Designing a minibinder for a Phaeodactylibacter protein

The target is a nucleotidyltransferase domain-containing protein from Phaeodactylibacter.

Target sequence: MERVEFNGIPERVKAKVAEVDAEARVILFGSRARGDHKSDSDWDFLIITRQKVSPSIYNKIGALLYDIELDAEQIISYIIENEDTWHKYQESELYKYVKEEGIEVFVSKAA

Starting binder, a 72-residue minibinder and the first template: HLSPEELRKLRREMLNVLTYEAQERKAKVKSPAERAALYQEMVAIARRNAEQAGARYLRRAMKILNTLFGVR

In silico complex, binder last:
Amino acid sequence: MERVEFNGIPERVKAKVAEVDAEARVILFGSRARGDHKSDSDWDFLIITRQKVSPSIYNKIGALLYDIELDAEQIISYIIENEDTWHKYQESELYKYVKEEGIEVFVSKAA
Amino acid sequence: HLSPEELRKLRREMLNVLTYEAQERKAKVKSPAERAALYQEMVAIARRNAEQAGARYLRRAMKILNTLFGVR
């Protein structure tokens, strides 16, 4: 019943990602951002980090978000991008989806 | 034979590898033909992975690939 806005999933994801990169941006997109999701829809996140995109960062973030998946019984999908490459590839399809429907997540936002 | 928990972990790990490889390889593509070929290759990989990870993996994998490659 403490479902303030996103049942805490986006905020929990942001908090865990911040453990890896405190300045990373976490953006919700897809059906949960559009509001046309089904009850079993994934939570889709774009994570923009200053670190290099590598298997290492995928493994580290994946392990942290796995704990949320287990606890909340939700499916969390993510794509990790580097801030510099993200900025340079404004014509990418992912960039367009995020511009159209993305919702940036902030940890300390009330309600 | 995997428990539900083990299957979720396997699915996560396979999705991470697929996503990273698709991103890395897509960045090196220089033509629409190469892009289309890469997409089909990644789809084939996802279908093969689904033989072990199951239908929920395939649905998630296809969503990621379609998002990355602009297939709606």

Every structure and binding outcome here is a computer prediction, not a measurement.

Q: In the binder's second helix, Arg35 forms a salt bridge with target Glu93, while Glu41 has no lasting contact. With arginine 35 to lysine and glutamate 41 to aspartate, would predicted binding get stronger?

A: Yes, it would, and this mutant becomes the template. Both substitutions keep their charge, yet neither new residue holds on to the target. The Glu93 bridge appears dispensable, and the contacts do not explain the gain.

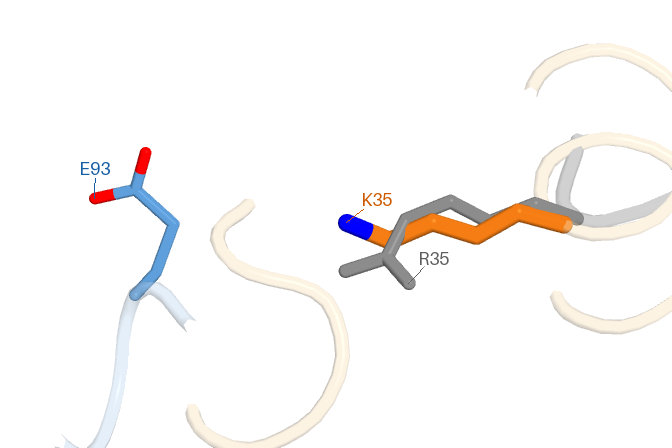
Arginine 35 to lysine near target Glu93, with the old side chain gray, the new one orange and target residues blue. Here and below, any dashes link polar atoms that lie close in one sampled model; the text goes by what most predictions agree on, which may be fewer bonds.

Q: Binder Glu51, also in the second helix, does not engage the target. Does glutamate 51 to arginine weaken or strengthen modelled binding?

A: Neither; it holds about steady, and the template stays. Arginine finds no partner either, which probably explains why reversing the charge matters so little.

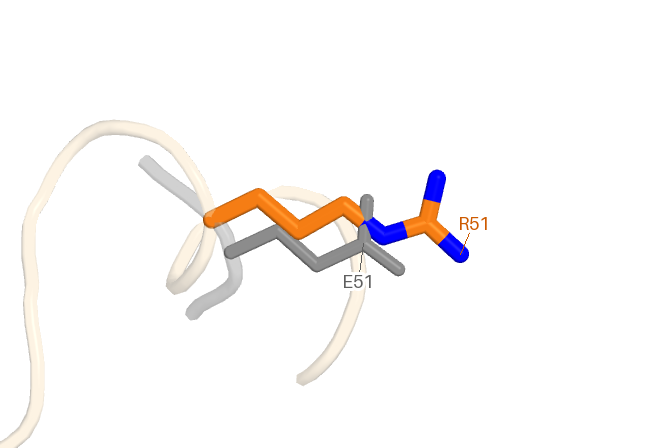
Glutamate 51 to arginine, with no target residue close enough to draw.

Q: In the binder's third helix, Lys63 pairs with target Asp42 and Asp44, and Leu68 rests against target Ile79. Is predicted binding preserved, improved or reduced following lysine 63 to leucine and leucine 68 to phenylalanine?

A: Greatly reduced, and the mutant cannot be placed reliably on the target. Leucine cannot form salt bridges with the aspartates, and phenylalanine may be too bulky beside Ile79. Either could be responsible.

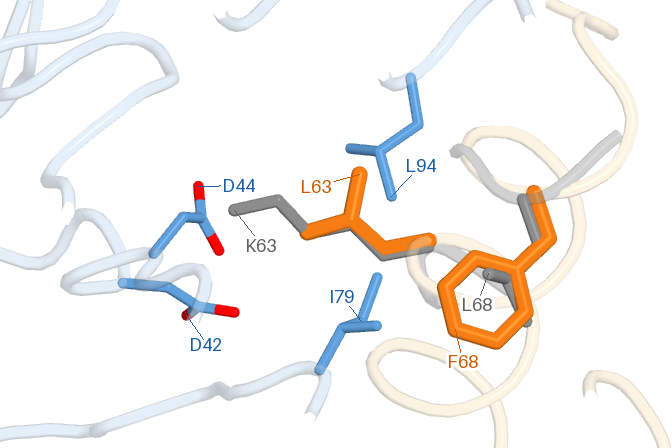
Lysine 63 to leucine and leucine 68 to phenylalanine, laid onto the template's pose near target Asp42, Asp44, Ile79 and Leu94.

Q: Gln23, in the binder's first helix, hydrogen bonds to target Tyr58, Glu81 and the backbone of Ile80. Would glutamine 23 to arginine strengthen the predicted grip?

A: No, it weakens the grip. Arginine keeps the Ile80 bond, touches target Val53 and forms a salt bridge with Glu81, but loses the bond to Tyr58. Glutamine's shorter amide, which can both donate and accept hydrogen bonds, seems to fit better.

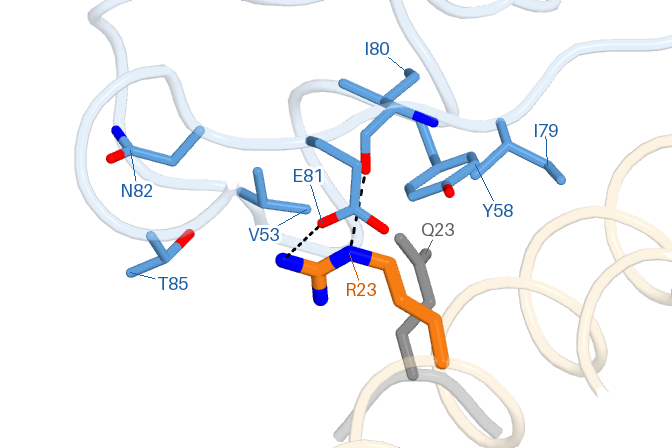
Glutamine 23 to arginine among target Val53, Tyr58, Ile80 and Glu81.

Q: In the third helix, binder Arg60 pairs with target Glu69, lies against Ile75 and hydrogen bonds to the backbone of Ile76. Binder Thr67 touches target Phe29. With arginine 60 to valine and threonine 67 to glycine, would modelled binding get stronger?

A: No, it would weaken sharply. Val60 keeps only the Ile75 contact, Gly67 just grazes target Ile79 and Leu94, and a new bridge from binder Arg72 to target Glu100 does not compensate. Losing arginine's polar links is a likely cost, though glycine may also loosen the helix.

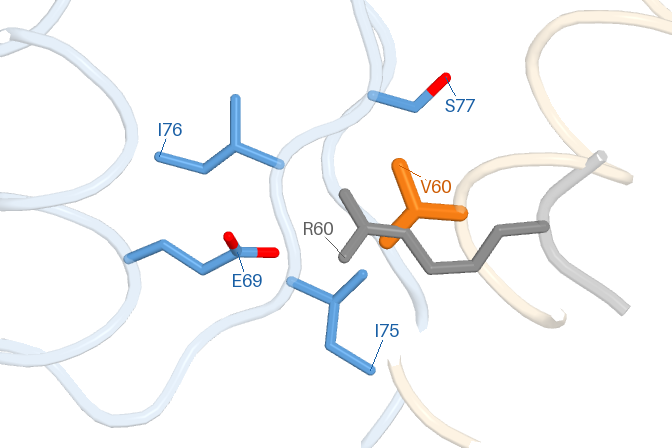
Arginine 60 to valine beside target Glu69, Ile75, Ile76 and Ser77.

Q: Binder Tyr20, in the first helix, lies across target Val53, Ser54, Pro55 and Tyr58. Does tyrosine 20 to alanine weaken or strengthen predicted binding?

A: It weakens it greatly. Alanine reaches only Tyr58, so the ring's broad coverage of this largely nonpolar patch appears to be an anchor.

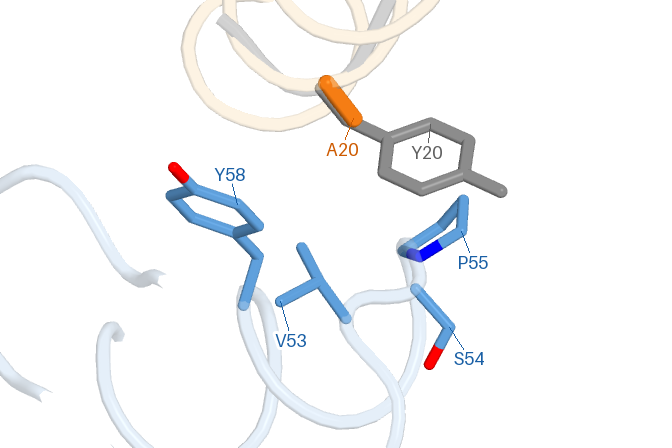
Tyrosine 20 to alanine against target Val53, Ser54, Pro55 and Tyr58.

Q: Earlier in that helix, binder Arg12 sits against target Gly62 and Tyr66. Is computed binding preserved, improved or reduced following arginine 12 to histidine?

A: Improved, and this mutant is the new template. Histidine keeps both contacts, hydrogen bonds to the Gly62 backbone and reaches target Tyr78. Binder Arg8 also meets target Leu70, and the backbone of binder Lys9 bonds to Tyr66. A compact ring probably nestles between the tyrosines better than a long, flexible chain.

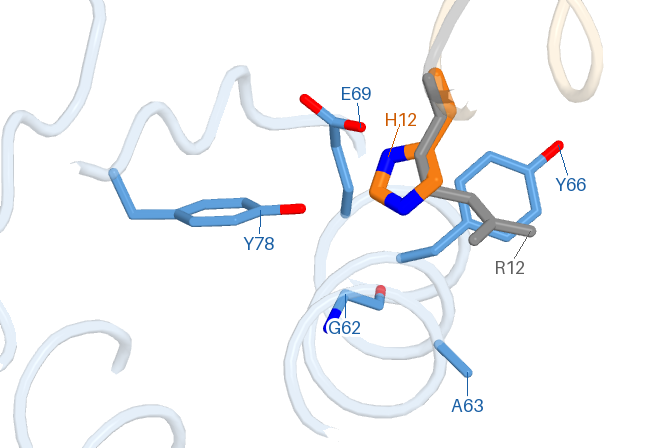
Arginine 12 to histidine near target Gly62, Tyr66 and Tyr78.

Q: Binder Glu5, early in the first helix, only brushes target Tyr66, while binder Tyr20 covers the patch around target Pro55. Would glutamate 5 to lysine with tyrosine 20 to glutamine strengthen the predicted grip?

A: No, the grip becomes much weaker. Lys5 is just as peripheral, and Gln20 keeps Pro55 and Tyr58 but loses Val53 and Ser54. Given the alanine result, the missing ring is the likelier cause.

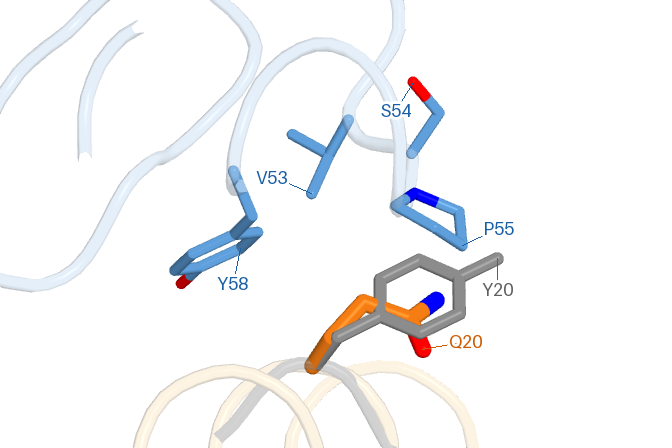
Tyrosine 20 to glutamine against target Val53, Ser54, Pro55 and Tyr58.

Q: Neither Arg11 in the binder's first helix nor Arg56 in its third has a lasting hold on the target. With arginine 11 to alanine and arginine 56 to glutamate, would predicted binding get stronger?

A: Yes, it would, and both substitutions join the template. Ala11 makes no contact and Glu56 only skims target Ile75, so the contacts offer little explanation. Less positive charge or a steadier helix might help, but neither substitution can be credited alone.

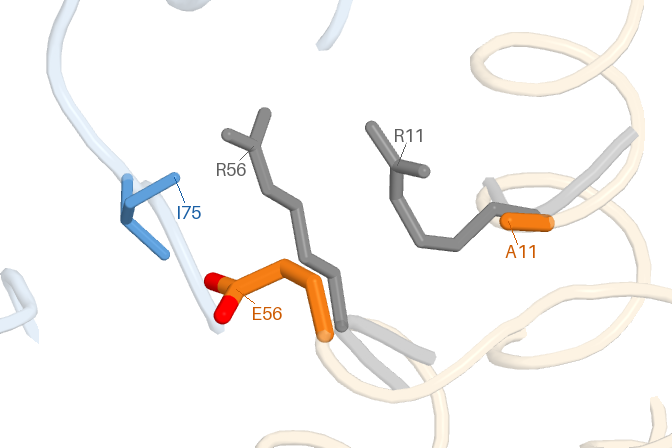
Arginine 11 to alanine and arginine 56 to glutamate, with target Ile75.

Q: In the first helix, binder Thr19 touches target Tyr58, and binder Glu24 has no regular partner. Do threonine 19 to serine and glutamate 24 to tyrosine weaken or strengthen modelled binding?

A: Neither; it is about level, so the template stays. Serine still touches Tyr58, Tyr24 finds no partner, and binder Thr67 picks up target Ile79. Threonine's methyl group seems unnecessary at position 19.

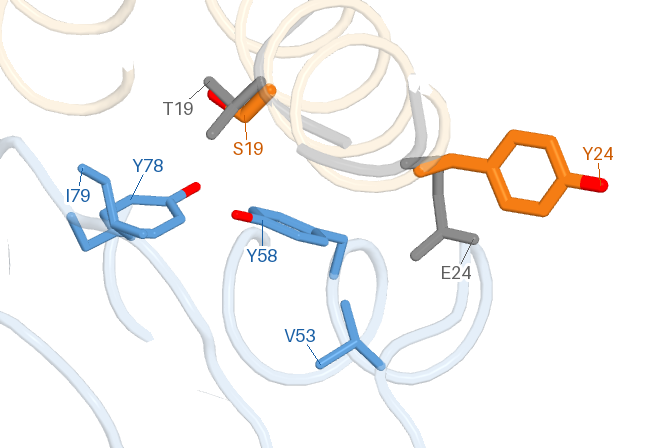
Threonine 19 to serine and glutamate 24 to tyrosine near target Val53, Tyr58, Tyr78 and Ile79.

Q: Binder Asn16, midway along the first helix, contacts target Tyr58 and Tyr78 and hydrogen bonds to the latter. Is predicted binding preserved, improved or reduced following asparagine 16 to tyrosine?

A: Reduced. The new ring keeps Tyr58 but bonds to target Asn59 and leaves Tyr78. Binder His12 loses Tyr78 too, and binder Lys63 sits less snugly against target Asp42. Giving up Tyr78 is the likely cost.

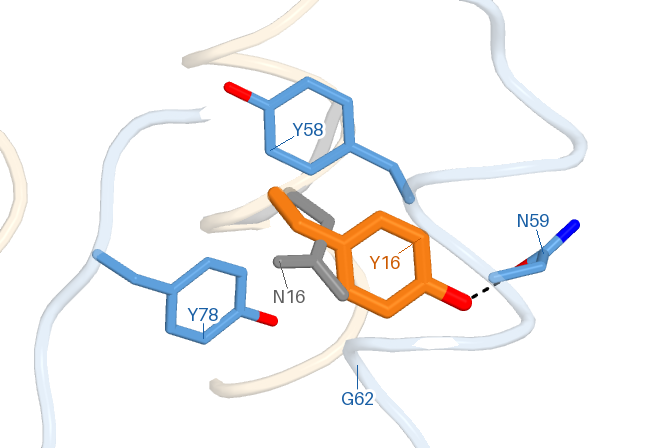
Asparagine 16 to tyrosine among target Tyr58, Asn59, Gly62 and Tyr78.

Q: Binder His12 contacts target Gly62, Tyr66 and Tyr78, with hydrogen bonds to Tyr78 and the Gly62 backbone. Would histidine 12 to arginine strengthen the computed grip?

A: No, it weakens the grip. Arginine only grazes the tyrosines, binder Arg8 loses target Leu70, and binder Lys9 loses its backbone bond to Tyr66. This mirrors the earlier gain, suggesting that histidine helps seat this end of the helix.

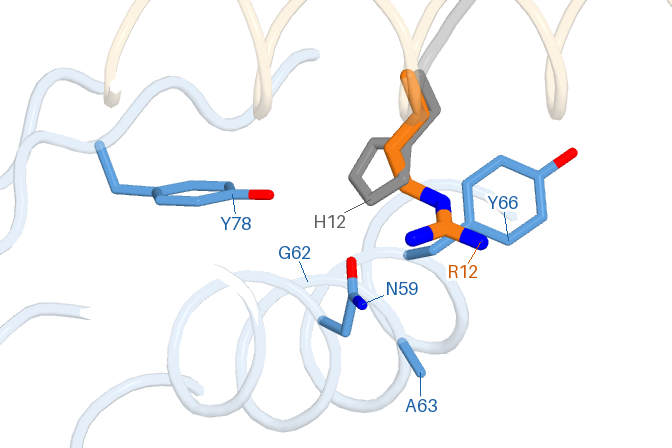
Histidine 12 to arginine near target Gly62, Tyr66 and Tyr78.

Q: In the first helix, binder Arg8 leans on target Tyr66 and Leu70, while binder Lys9 touches Tyr66 and bonds to it through its own backbone. With arginine 8 to leucine and lysine 9 to methionine, would predicted binding get stronger?

A: No, it would weaken instead. Both new residues touch Tyr66, but the Leu70 contact is lost and the backbone bond shifts to binder Glu5. Leucine may lack arginine's reach, though the two effects cannot be separated.

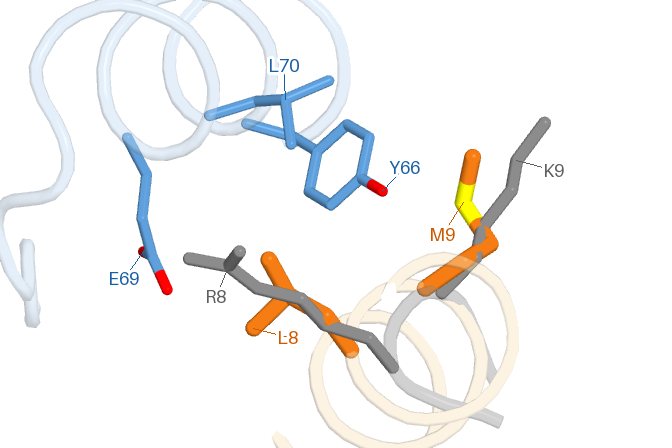
Arginine 8 to leucine and lysine 9 to methionine beside target Tyr66, Glu69 and Leu70.

Q: Binder Lys9 holds target Tyr66, and binder Arg60 engages target Glu69, Ile75 and Ile76. Do lysine 9 to asparagine and arginine 60 to leucine weaken or strengthen modelled binding?

A: They weaken it. Asn9 hardly reaches Tyr66, and Leu60 keeps only Ile75. Binder His12 sits less closely against target Tyr78, though binder Thr67 gains target Ile79. As with valine, the missing salt bridge and backbone bond at position 60 are plausible costs, but Asn9 may share the blame.

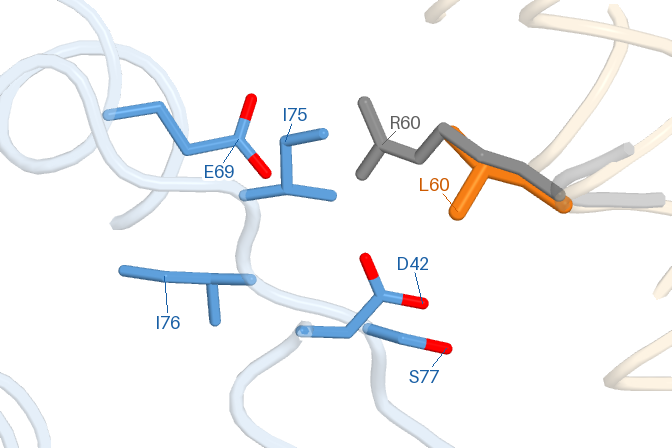
Arginine 60 to leucine beside target Glu69, Ile75 and Ile76.

Q: Binder Thr67 rests against target Phe29. Is predicted binding preserved, improved or reduced following threonine 67 to aspartate?

A: Roughly preserved, and the template stays. Aspartate leaves Phe29 and sits near the similarly charged target Asp44, while binder Lys63 loses target Asp42. These changes look unfavorable, so the contacts do not explain the tolerance.

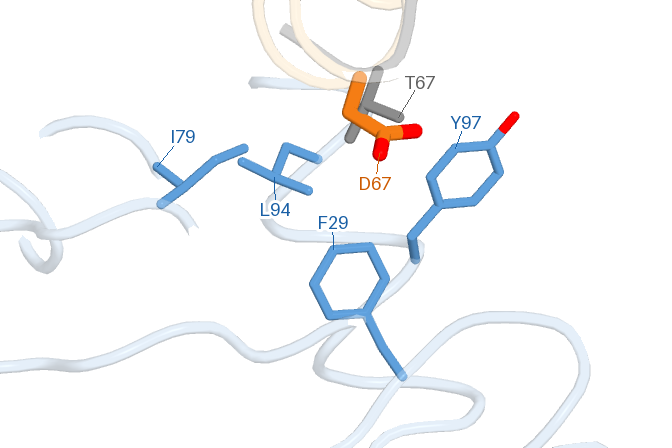
Threonine 67 to aspartate near target Phe29, Ile79, Leu94 and Tyr97.

Q: Binder Asn16 lies against target Tyr58 and Tyr78, hydrogen bonding to Tyr78. Would asparagine 16 to tryptophan strengthen the predicted grip?

A: No, binding stays about where it was, and so does the template. Tryptophan spreads over target Pro55, Tyr58, Asn59 and Tyr78 without the hydrogen bond, and binder Lys63 eases away from target Asp42. Unlike tyrosine, it retains Tyr78, suggesting that this contact matters more than size.

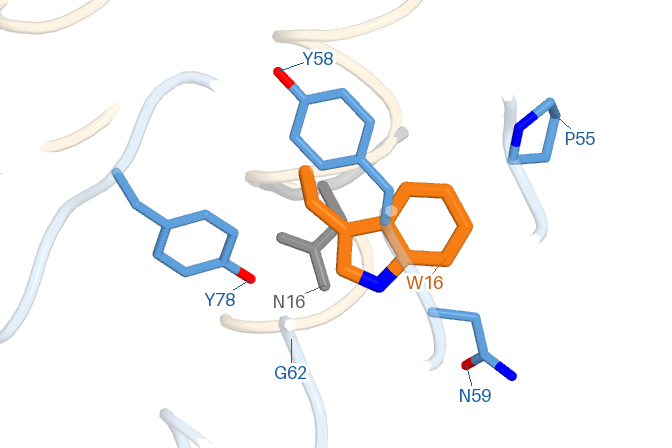
Asparagine 16 to tryptophan among target Pro55, Tyr58, Asn59 and Tyr78.

The best design carries arginine 11 to alanine, arginine 12 to histidine, arginine 35 to lysine, glutamate 41 to aspartate and arginine 56 to glutamate. It has a confidently modelled interface and is predicted to bind far better than the starting binder.

Final binder: HLSPEELRKLAHEMLNVLTYEAQERKAKVKSPAEKAALYQDMVAIARRNAEQAGAEYLRRAMKILNTLFGVR

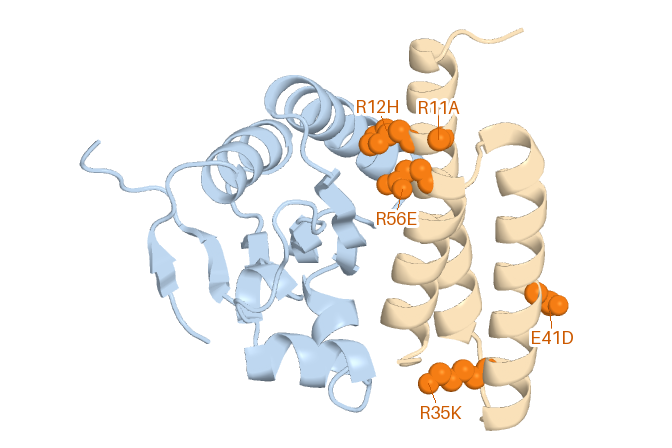
The whole final complex, with the target pale blue, the binder pale orange and side chains that differ from the start as orange spheres.

The predictions favor a first helix fitted to the target's tyrosines. On the binder, that means histidine at 12 between target Tyr66 and Tyr78, a residue at 16 that keeps Tyr78, tyrosine at 20 over the Val53 to Tyr58 patch, and glutamine at 23 for hydrogen bonds to Tyr58, Ile80 and Glu81. Paired substitutions also suggest keeping the long side chains of binder Arg8 and Lys9 against target Tyr66.

In the third helix, again on paired evidence, they favor positive charges facing the target's acids, with binder Arg60 at Glu69 and binder Lys63 at Asp42 and Asp44, along with binder Leu68 against Ile79. Binder positions 19, 24, 51 and 67 tolerate some change. The predictions argue against removing the ring at 20, placing arginine at 12 or 23 or tyrosine at 16, and trading the charges at 60 and 63 for nonpolar side chains.